Side-chain changes in an antibody Fv modelled against a YlxR family protein

The target was a YlxR family protein from Erysipelotrichia, or possibly one domain of it. Its site combined a face of the C-terminal helix with a strand and neighbouring loops.

Target sequence: MAKLIYRQCVLTRQKQLRNTMFRIVRTPTREVKVDLTYSEKGRGCYLLKDKDVINKAQKKGLLERNLKVSDCQTIYDALLALLE

Starting Fv sequences: VH: QVQLLESGGKLVKPGGSLRLSCAASGFTFSDYIMIWIRQAPGKGLEWISYISYEGDEKIYADSLMGRFTISRDNAKNSLYLQMNSLRTEDTAVYYCARLDPVMLHGVIVTNSIGHWGQGTLVTVSS VL: DIVMTQSPLSLPVTPGEPASISCRSSQSVLEGNSVKLIEWYLQKPGQSPQLLIYLASYRASGVPDRFSGSGSGTDFTLKISRVEAEDAGVYYCMQFDGGSRTFGGGTKVEIK

Backbone model:
Amino acid sequence: MAKLIYRQCVLTRQKQLRNTMFRIVRTPTREVKVDLTYSEKGRGCYLLKDKDVINKAQKKGLLERNLKVSDCQTIYDALLALLE
Amino acid sequence: QVQLLESGGKLVKPGGSLRLSCAASGFTFSDYIMIWIRQAPGKGLEWISYISYEGDEKIYADSLMGRFTISRDNAKNSLYLQMNSLRTEDTAVYYCARLDPVMLHGVIVTNSIGHWGQGTLVTVSS
Amino acid sequence: DIVMTQSPLSLPVTPGEPASISCRSSQSVLEGNSVKLIEWYLQKPGQSPQLLIYLASYRASGVPDRFSGSGSGTDFTLKISRVEAEDAGVYYCMQFDGGSRTFGGGTKVEIK
Repeated sequence: MAKLIYRQCVLTRQKQLRNTMFRIVRTPTREVKVDLTYSEKGRGCYLLKDKDVINKAQKKGLLERNLKVSDCQTIYDALLALLE
Repeated sequence: QVQLLESGGKLVKPGGSLRLSCAASGFTFSDYIMIWIRQAPGKGLEWISYISYEGDEKIYADSLMGRFTISRDNAKNSLYLQMNSLRTEDTAVYYCARLDPVMLHGVIVTNSIGHWGQGTLVTVSS
Repeated sequence: DIVMTQSPLSLPVTPGEPASISCRSSQSVLEGNSVKLIEWYLQKPGQSPQLLIYLASYRASGVPDRFSGSGSGTDFTLKISRVEAEDAGVYYCMQFDGGSRTFGGGTKVEIK
């Protein structure tokens, strides 16, 4: 039986199934990655796989705030590209 | 150069057990997720198992029904597959493989199966 | 469980001609995950498989530009614009399914 895992989206603040969200992780070496298989070490945050959610998160600087980094532009670009 | 060398494949009887090894060299073994993939003679590829960097997370194909155990010894640069209760349908070439980071817009977004060993043949027959 | 269905199963091709291989995932659009998490692998005779395409459409390092991948949702295609003798082998699509991986059944490309 498949395991159902729920996480909170940092934009909507609602818990939803993990597989409906991107995980963005800052690794112990301070590299920020997209973690499509939910397997990377580090502390991360979640955004729904939705262009409007990602665009709003970018506008509000949510990844920067949640991961404590100065610039996530390439991350937002990568997330949007994954949805094309 | 990245090298992965499987060993331990041989003929075993149904119900038997066998342990496969994969010796890794040319890279920092503990930095990479490792997997096992098998291919029955004349058939396609089948993913078997996954083990995280430190061995604290292990994932198995449902078809194995708990008969196989993946493990790693980072100090020895070695990956293992313990196979129990072997069946004739387990006859295959078993590949050890390393997952490599994949980038999009300069950002690591996933891992692909970028380096494969040459395989070791397991034959399960009476 | 995801099933990856490839067609055709066997594809004889004259050198210089195009080839097209399709891959369909049983995983529906109701799963809002894994968009474009499709990879293509080639296993040449007597060799271990090698990565050709990742993220549905990106060529791996060293892969000639005659190979292209496309598709979205549940339907994906690998095209070879002009098949060469060295392209003979079995092509596999693969999709991530949560933390696991599922291969298609393979398409054997033979040079006539």

Residues were numbered sequentially along each chain, and those marked heavy or light belonged to the binder. Initially, CDR-H3 lay against the target's helix and strand, CDR-H2 reached target loop residues Ser39 to Lys41, and the light chain met target residues including Asn19 and Leu36. Each step altered the best design so far, called the reference. All structures and outcomes were model predictions, and none was tested experimentally.

1. With light Gly32Leu and light Asn33His, the predicted grip on the target loosened greatly. In the reference, light Gly32 of CDR-L1 grazed target Asn19, Thr20 and Lys49, and light Asn33 rested against target Asn19. The variant could not be placed reliably. Leucine may have crowded the loop or restricted its backbone, but its effect could not be separated from the histidine's.

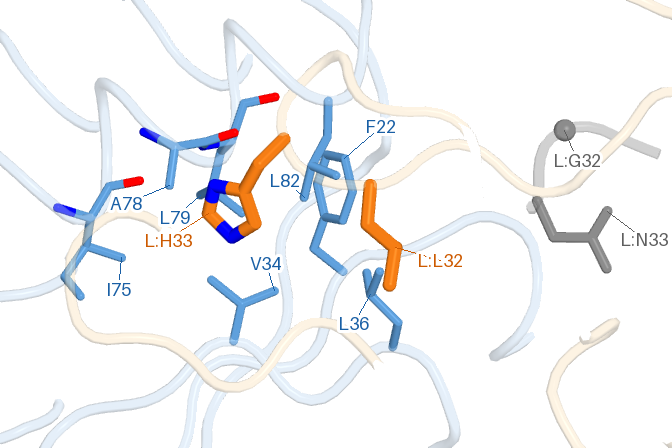
Light Gly32Leu and Asn33His are overlaid on the reference pose, with old side chains gray, new ones orange and target residues, including Phe22, Val34 and Leu36, blue. The close-ups each come from a single predicted structure, whose polar contacts are dashed; the text goes by what most predictions agree on, which may be fewer bonds.

2. For heavy Ser30Asp with heavy Val107Thr, much weaker binding was computed. Heavy Val107 in CDR-H3 had nestled against Thr74, Ile75 and Ala78 of the target helix, whereas threonine retained only Ile75. Heavy position 30 had no stable contact in either form. Threonine resembles valine in shape but replaces a methyl with a hydroxyl, so the likelier cause was a polar group entering a largely nonpolar patch.

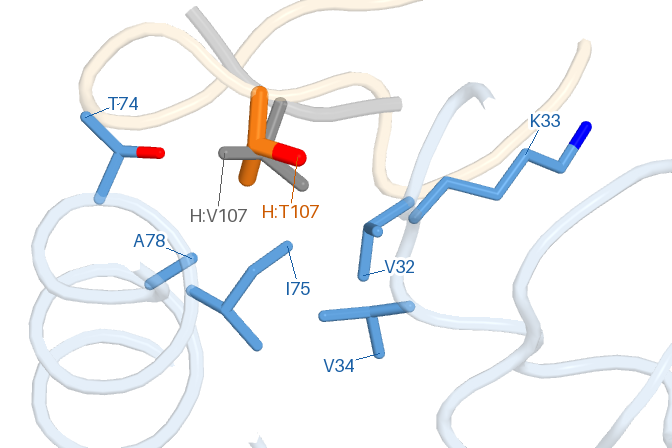
Heavy Val107Thr is shown with target Val34, Thr74, Ile75 and Ala78.

3. Versus the reference, heavy Val107Gln with light Asn33Asp was predicted to bind far worse. The valine had fitted against the target helix and the asparagine against target Asn19, but no dependable arrangement emerged for the variant. A long, polar glutamine plausibly suited the helix patch poorly, although the new charge in CDR-L1 may also have contributed.

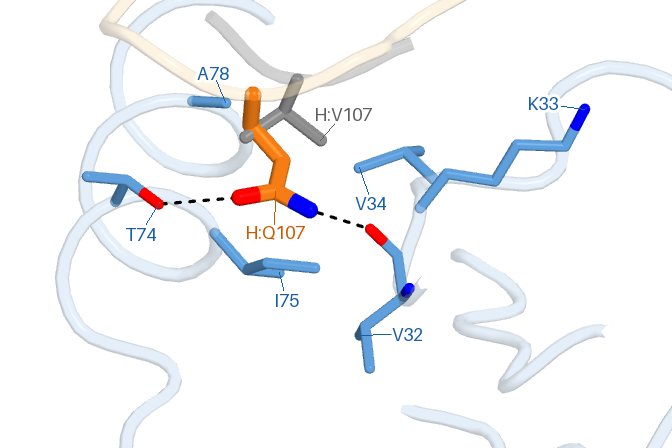
Heavy Val107Gln appears beside target Thr74, Ile75 and Ala78.

4. Heavy His105Phe with light Tyr58Arg probably left the Fv binding more tightly, according to the model, and the variant became the reference. Histidine had leaned on target Asp77, while phenylalanine also covered target Ala78. In CDR-L2, arginine brushed target Ala81 where tyrosine had made no lasting contact. Either broader nonpolar coverage of the helix or the arginine's reach could have supplied the gain.

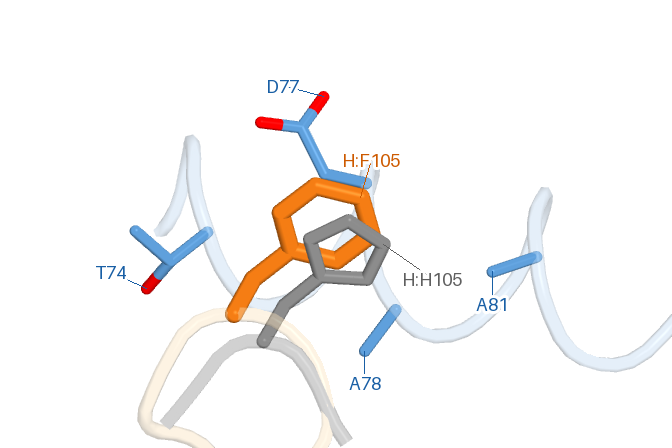
Heavy His105Phe is shown with target Thr74, Asp77, Ala78 and Ala81.

5. Heavy Asp56Glu with heavy Val107Asn was likely a large setback for predicted binding. Heavy Asp56 had formed a salt bridge with target Lys41, and the valine had sat against target Thr74, Ile75 and Ala78. The variant's placement was uncertain. Since glutamate preserved the charge, suspicion fell mainly on another polar replacement for the valine, though a longer acid could also have strained the bridge.

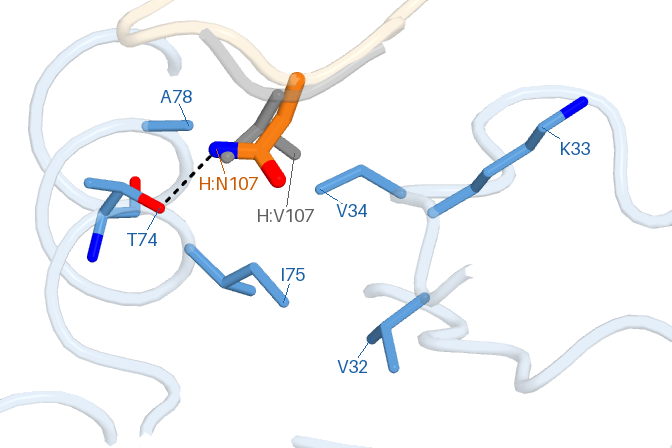
Heavy Val107Asn is drawn with target Val32, Thr74, Ile75 and Ala78.

6. The modelled grip of the variant carrying heavy Leu104Glu and light Phe96Arg loosened sharply. The leucine had contacted target Leu82, and the phenylalanine, in CDR-L3, target Thr37. No trustworthy pose was found afterwards. Both changes put charges in place of hydrophobic contacts, and burying either without a countercharge could have been costly.

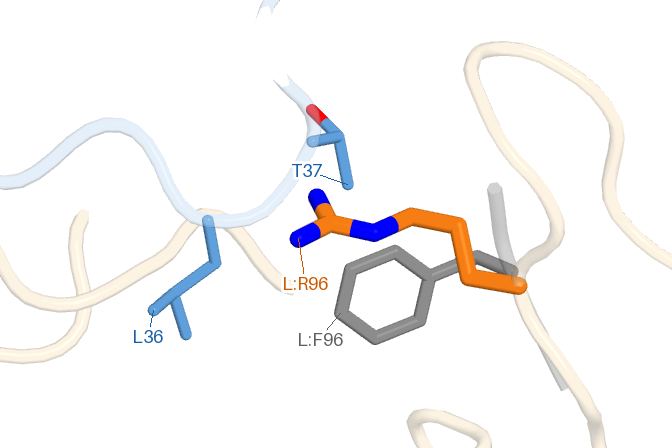
Light Phe96Arg is overlaid on the reference pose beside target Leu36 and Thr37.

7. Heavy Leu104Ile with heavy Ile108Thr gave tighter computed binding, and both were carried forward. Heavy Ile104 kept target Leu82 and added target Ala78, although light Leu55 lost its contact with that leucine. Heavy Thr108 preserved the packing against target Lys33 and the main-chain hydrogen bond with target Val34, and gained a hydrogen bond to target Glu31. A closer helix fit and a more polar neighbour for the charged strand were both plausible contributors.

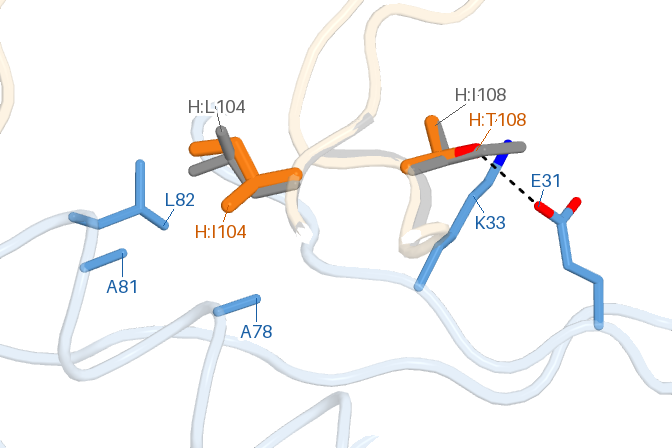
Heavy Leu104Ile and Ile108Thr are shown with target Glu31, Lys33, Ala78 and Leu82.

8. Compared with the reference, light Asn33Tyr with light Leu37Gly bound worse in the model. Tyrosine, like asparagine, only skimmed target Asn19 and Lys49, while glycine gave up the leucine's contact with target Leu36. Light Arg58 also lost a hydrogen bond to the backbone of target Ala81. Contacts gained by heavy Tyr50 and Tyr53 with target Ser39 and Glu40 apparently did not compensate for these losses.

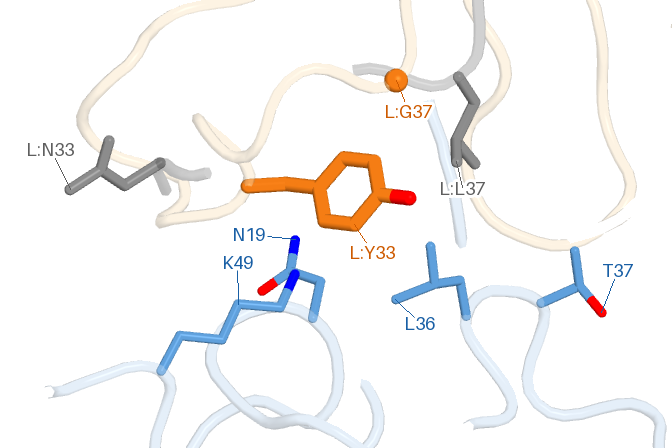
Light Asn33Tyr and Leu37Gly appear with target Asn19, Leu36, Thr37 and Lys49.

9. Light Asp97Trp with light Gly98Asn probably left predicted binding about as tight, and the reference was retained. Both original CDR-L3 residues had lightly touched target Thr37, and the glycine also target Ser39. Neither replacement held a stable contact, suggesting that these positions lay at the rim, where added bulk mattered little.

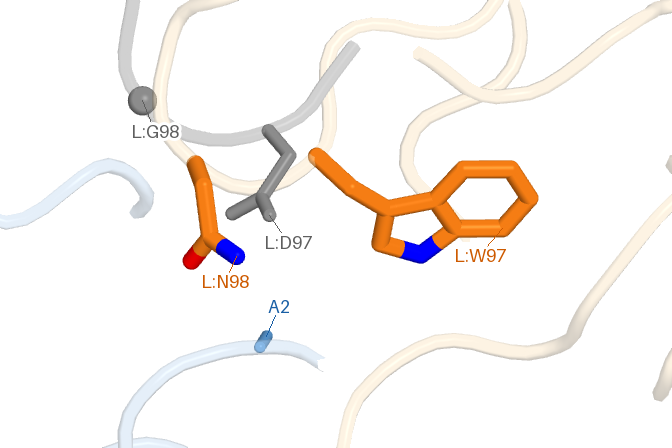
Light Asp97Trp and Gly98Asn are shown with target Ala2, with the old binder overlaid on the new pose.

10. Heavy Val109His with light Phe96Tyr was predicted to be a major setback. The valine had spanned target Val34 and Leu82. Histidine instead hydrogen-bonded to target Lys33 and Glu40, and tyrosine to the backbone of target Thr37. The pose shifted, separating heavy Asp56 from target Lys41 and heavy Ile104 from target Ala78. The new polar contacts seemed a poor exchange for the salt bridge and the nonpolar fit between strand and helix.

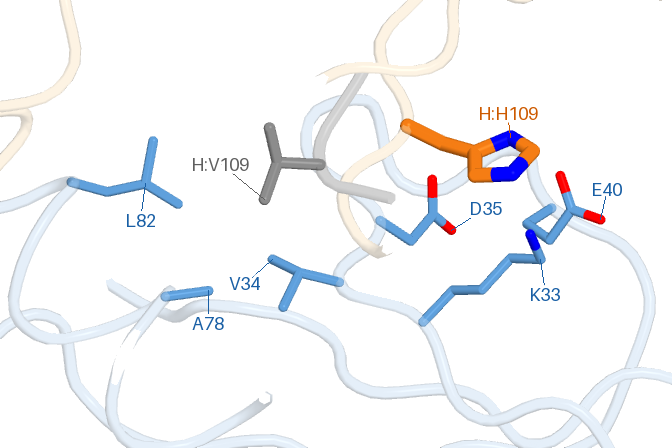
Heavy Val109His is drawn with target Lys33, Val34, Glu40 and Leu82.

11. With heavy Val109Thr and heavy Asn111Arg, the predicted grip loosened. Threonine kept target Val34 but lost target Leu82. Arginine formed a salt bridge with target Glu40, which asparagine had only grazed, yet also approached the positively charged target Lys33, whose hydrogen bond with heavy Tyr53 disappeared. Reduced hydrophobic packing, charge repulsion or both may have outweighed the new bridge.

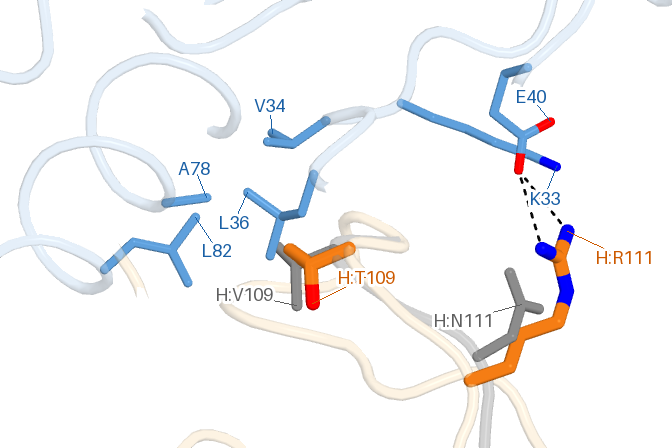
Heavy Val109Thr and Asn111Arg are shown with target Lys33, Val34, Glu40 and Leu82.

12. For heavy Thr108Gln with light Leu37Met, computed binding was essentially unaltered, and neither was kept. Glutamine lost the hydrogen bond to target Glu31 but maintained the contacts with target Lys33 and Val34. Methionine still lay against target Leu36, and light Val35 gained contact with target Lys49. The lost bond thus appeared dispensable here, and methionine seemed an adequate hydrophobic substitute.

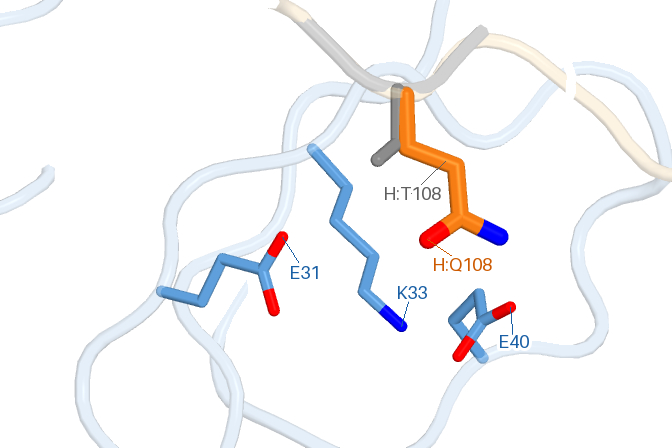
Heavy Thr108Gln appears beside target Glu31, Lys33 and Glu40.

13. Versus the reference, heavy Phe105Asn with light Gly98Met was predicted to bind about equally well and was not adopted. Asparagine only skirted the helix where phenylalanine had covered target Asp77 and Ala78, and heavy Tyr53 lost its hydrogen bond to target Lys33. Methionine settled against target Ser39. Either this contact offset the losses, or the aromatic ring contributed little.

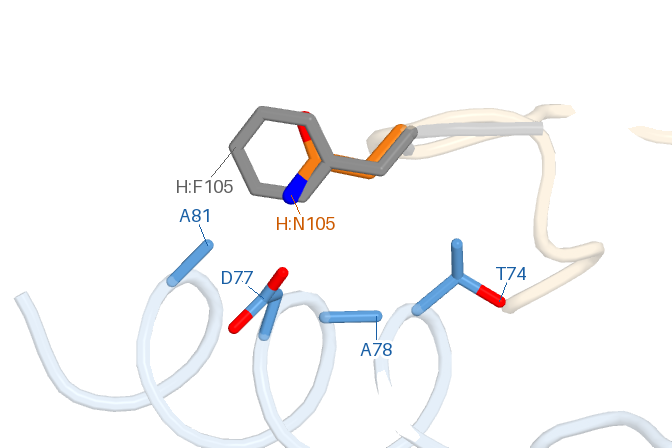
Heavy Phe105Asn is shown with target Thr74, Asp77, Ala78 and Ala81.

14. Light Phe96Leu with light Gly98Ile probably left the modelled Fv binding about as tightly, so the reference stood. Leucine lost the ring's contact with target Thr37, while isoleucine reached target Tyr38 and light Leu30 met target Asn19. CDR-L3 appeared able to trade one peripheral contact for another.

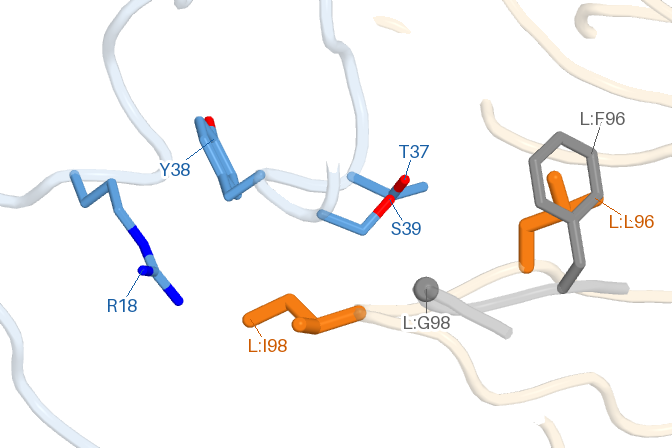
Light Phe96Leu and Gly98Ile are drawn with target Arg18, Thr37, Tyr38 and Ser39.

15. Light Leu37Thr with light Phe96Trp was likely a setback for computed binding. Threonine lost the leucine's hold on target Leu36, although tryptophan reached that residue as well as target Thr37. Together with steps 8 and 12, this suggested that light position 37 needed a sizeable hydrophobic side chain, though a cost from the larger ring was not excluded.

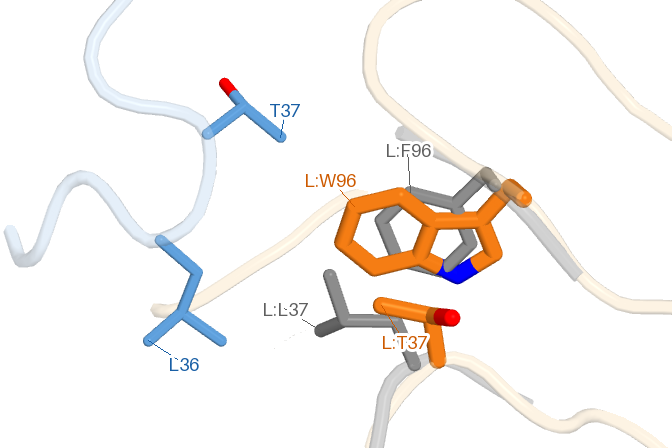
Light Leu37Thr and Phe96Trp appear with target Leu36 and Thr37.

16. With light Lys36Glu and light Asp97Glu, the predicted grip tightened, and this variant became the reference. The lysine had no persistent contact in the preceding reference, the aspartate only brushed target Thr37, and neither glutamate engaged the target steadily. Elsewhere, light Leu55 gained contact with target Leu36. Direct contacts did not explain the result, although added negative charge might have complemented the target's many basic residues.

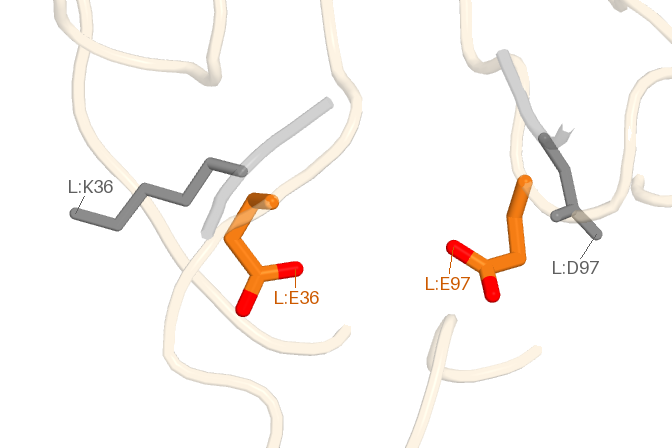
Light Lys36Glu and Asp97Glu are shown with no target residue close enough to draw.

17. For heavy Tyr53Phe with heavy Thr108Val, weaker binding was computed. Each change removed a hydroxyl and its hydrogen bond, to target Glu40 and Glu31 respectively, while valine preserved the contacts with target Lys33 and Val34. Because step 12 had tolerated losing the bond to target Glu31, the likelier causes were the missing tyrosine hydroxyl or the return of a nonpolar side chain at heavy position 108.

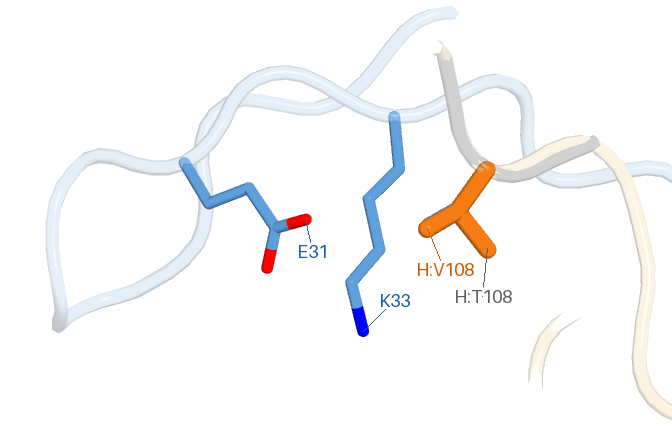
Heavy Thr108Val is shown with target Glu31 and Lys33.

The best design was that of step 16, predicted to bind far better than the start and with a confidently modelled interface. It carried heavy Leu104Ile, His105Phe and Ile108Thr, and light Lys36Glu, Tyr58Arg and Asp97Glu.

Final Fv sequences: VH: QVQLLESGGKLVKPGGSLRLSCAASGFTFSDYIMIWIRQAPGKGLEWISYISYEGDEKIYADSLMGRFTISRDNAKNSLYLQMNSLRTEDTAVYYCARLDPVMIFGVTVTNSIGHWGQGTLVTVSS VL: DIVMTQSPLSLPVTPGEPASISCRSSQSVLEGNSVELIEWYLQKPGQSPQLLIYLASRRASGVPDRFSGSGSGTDFTLKISRVEAEDAGVYYCMQFEGGSRTFGGGTKVEIK

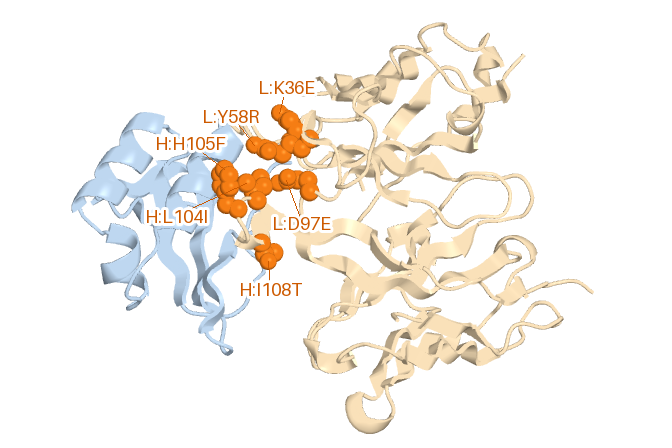
The final complex is shown with the target pale blue, the binder pale orange and side chains differing from the start as orange spheres.

Since changes came in pairs, preferences at single positions remained inferences. The predictions favored an aliphatic core in CDR-H3: heavy Val107 against target Thr74, Ile75 and Ala78, heavy Val109 between target Val34 and Leu82, and heavy Ile104 against target Ala78 and Leu82. Heavy position 108 paired with the backbone of target Val34 and appeared to suit a neutral polar side chain, threonine or glutamine.

Around this core, they favored leucine or methionine at light position 37 against target Leu36, and keeping heavy Tyr53 and Asp56 as partners for target Glu40 and Lys41. Light Arg58, Glu36 and Glu97 accompanied gains, while heavy position 105 and light positions 97 and 98 tolerated varied chemistry. The predictions argued against polar residues at heavy positions 107 and 109, small ones at light position 37, charges replacing hydrophobic contacts, and a positive charge beside target Lys33.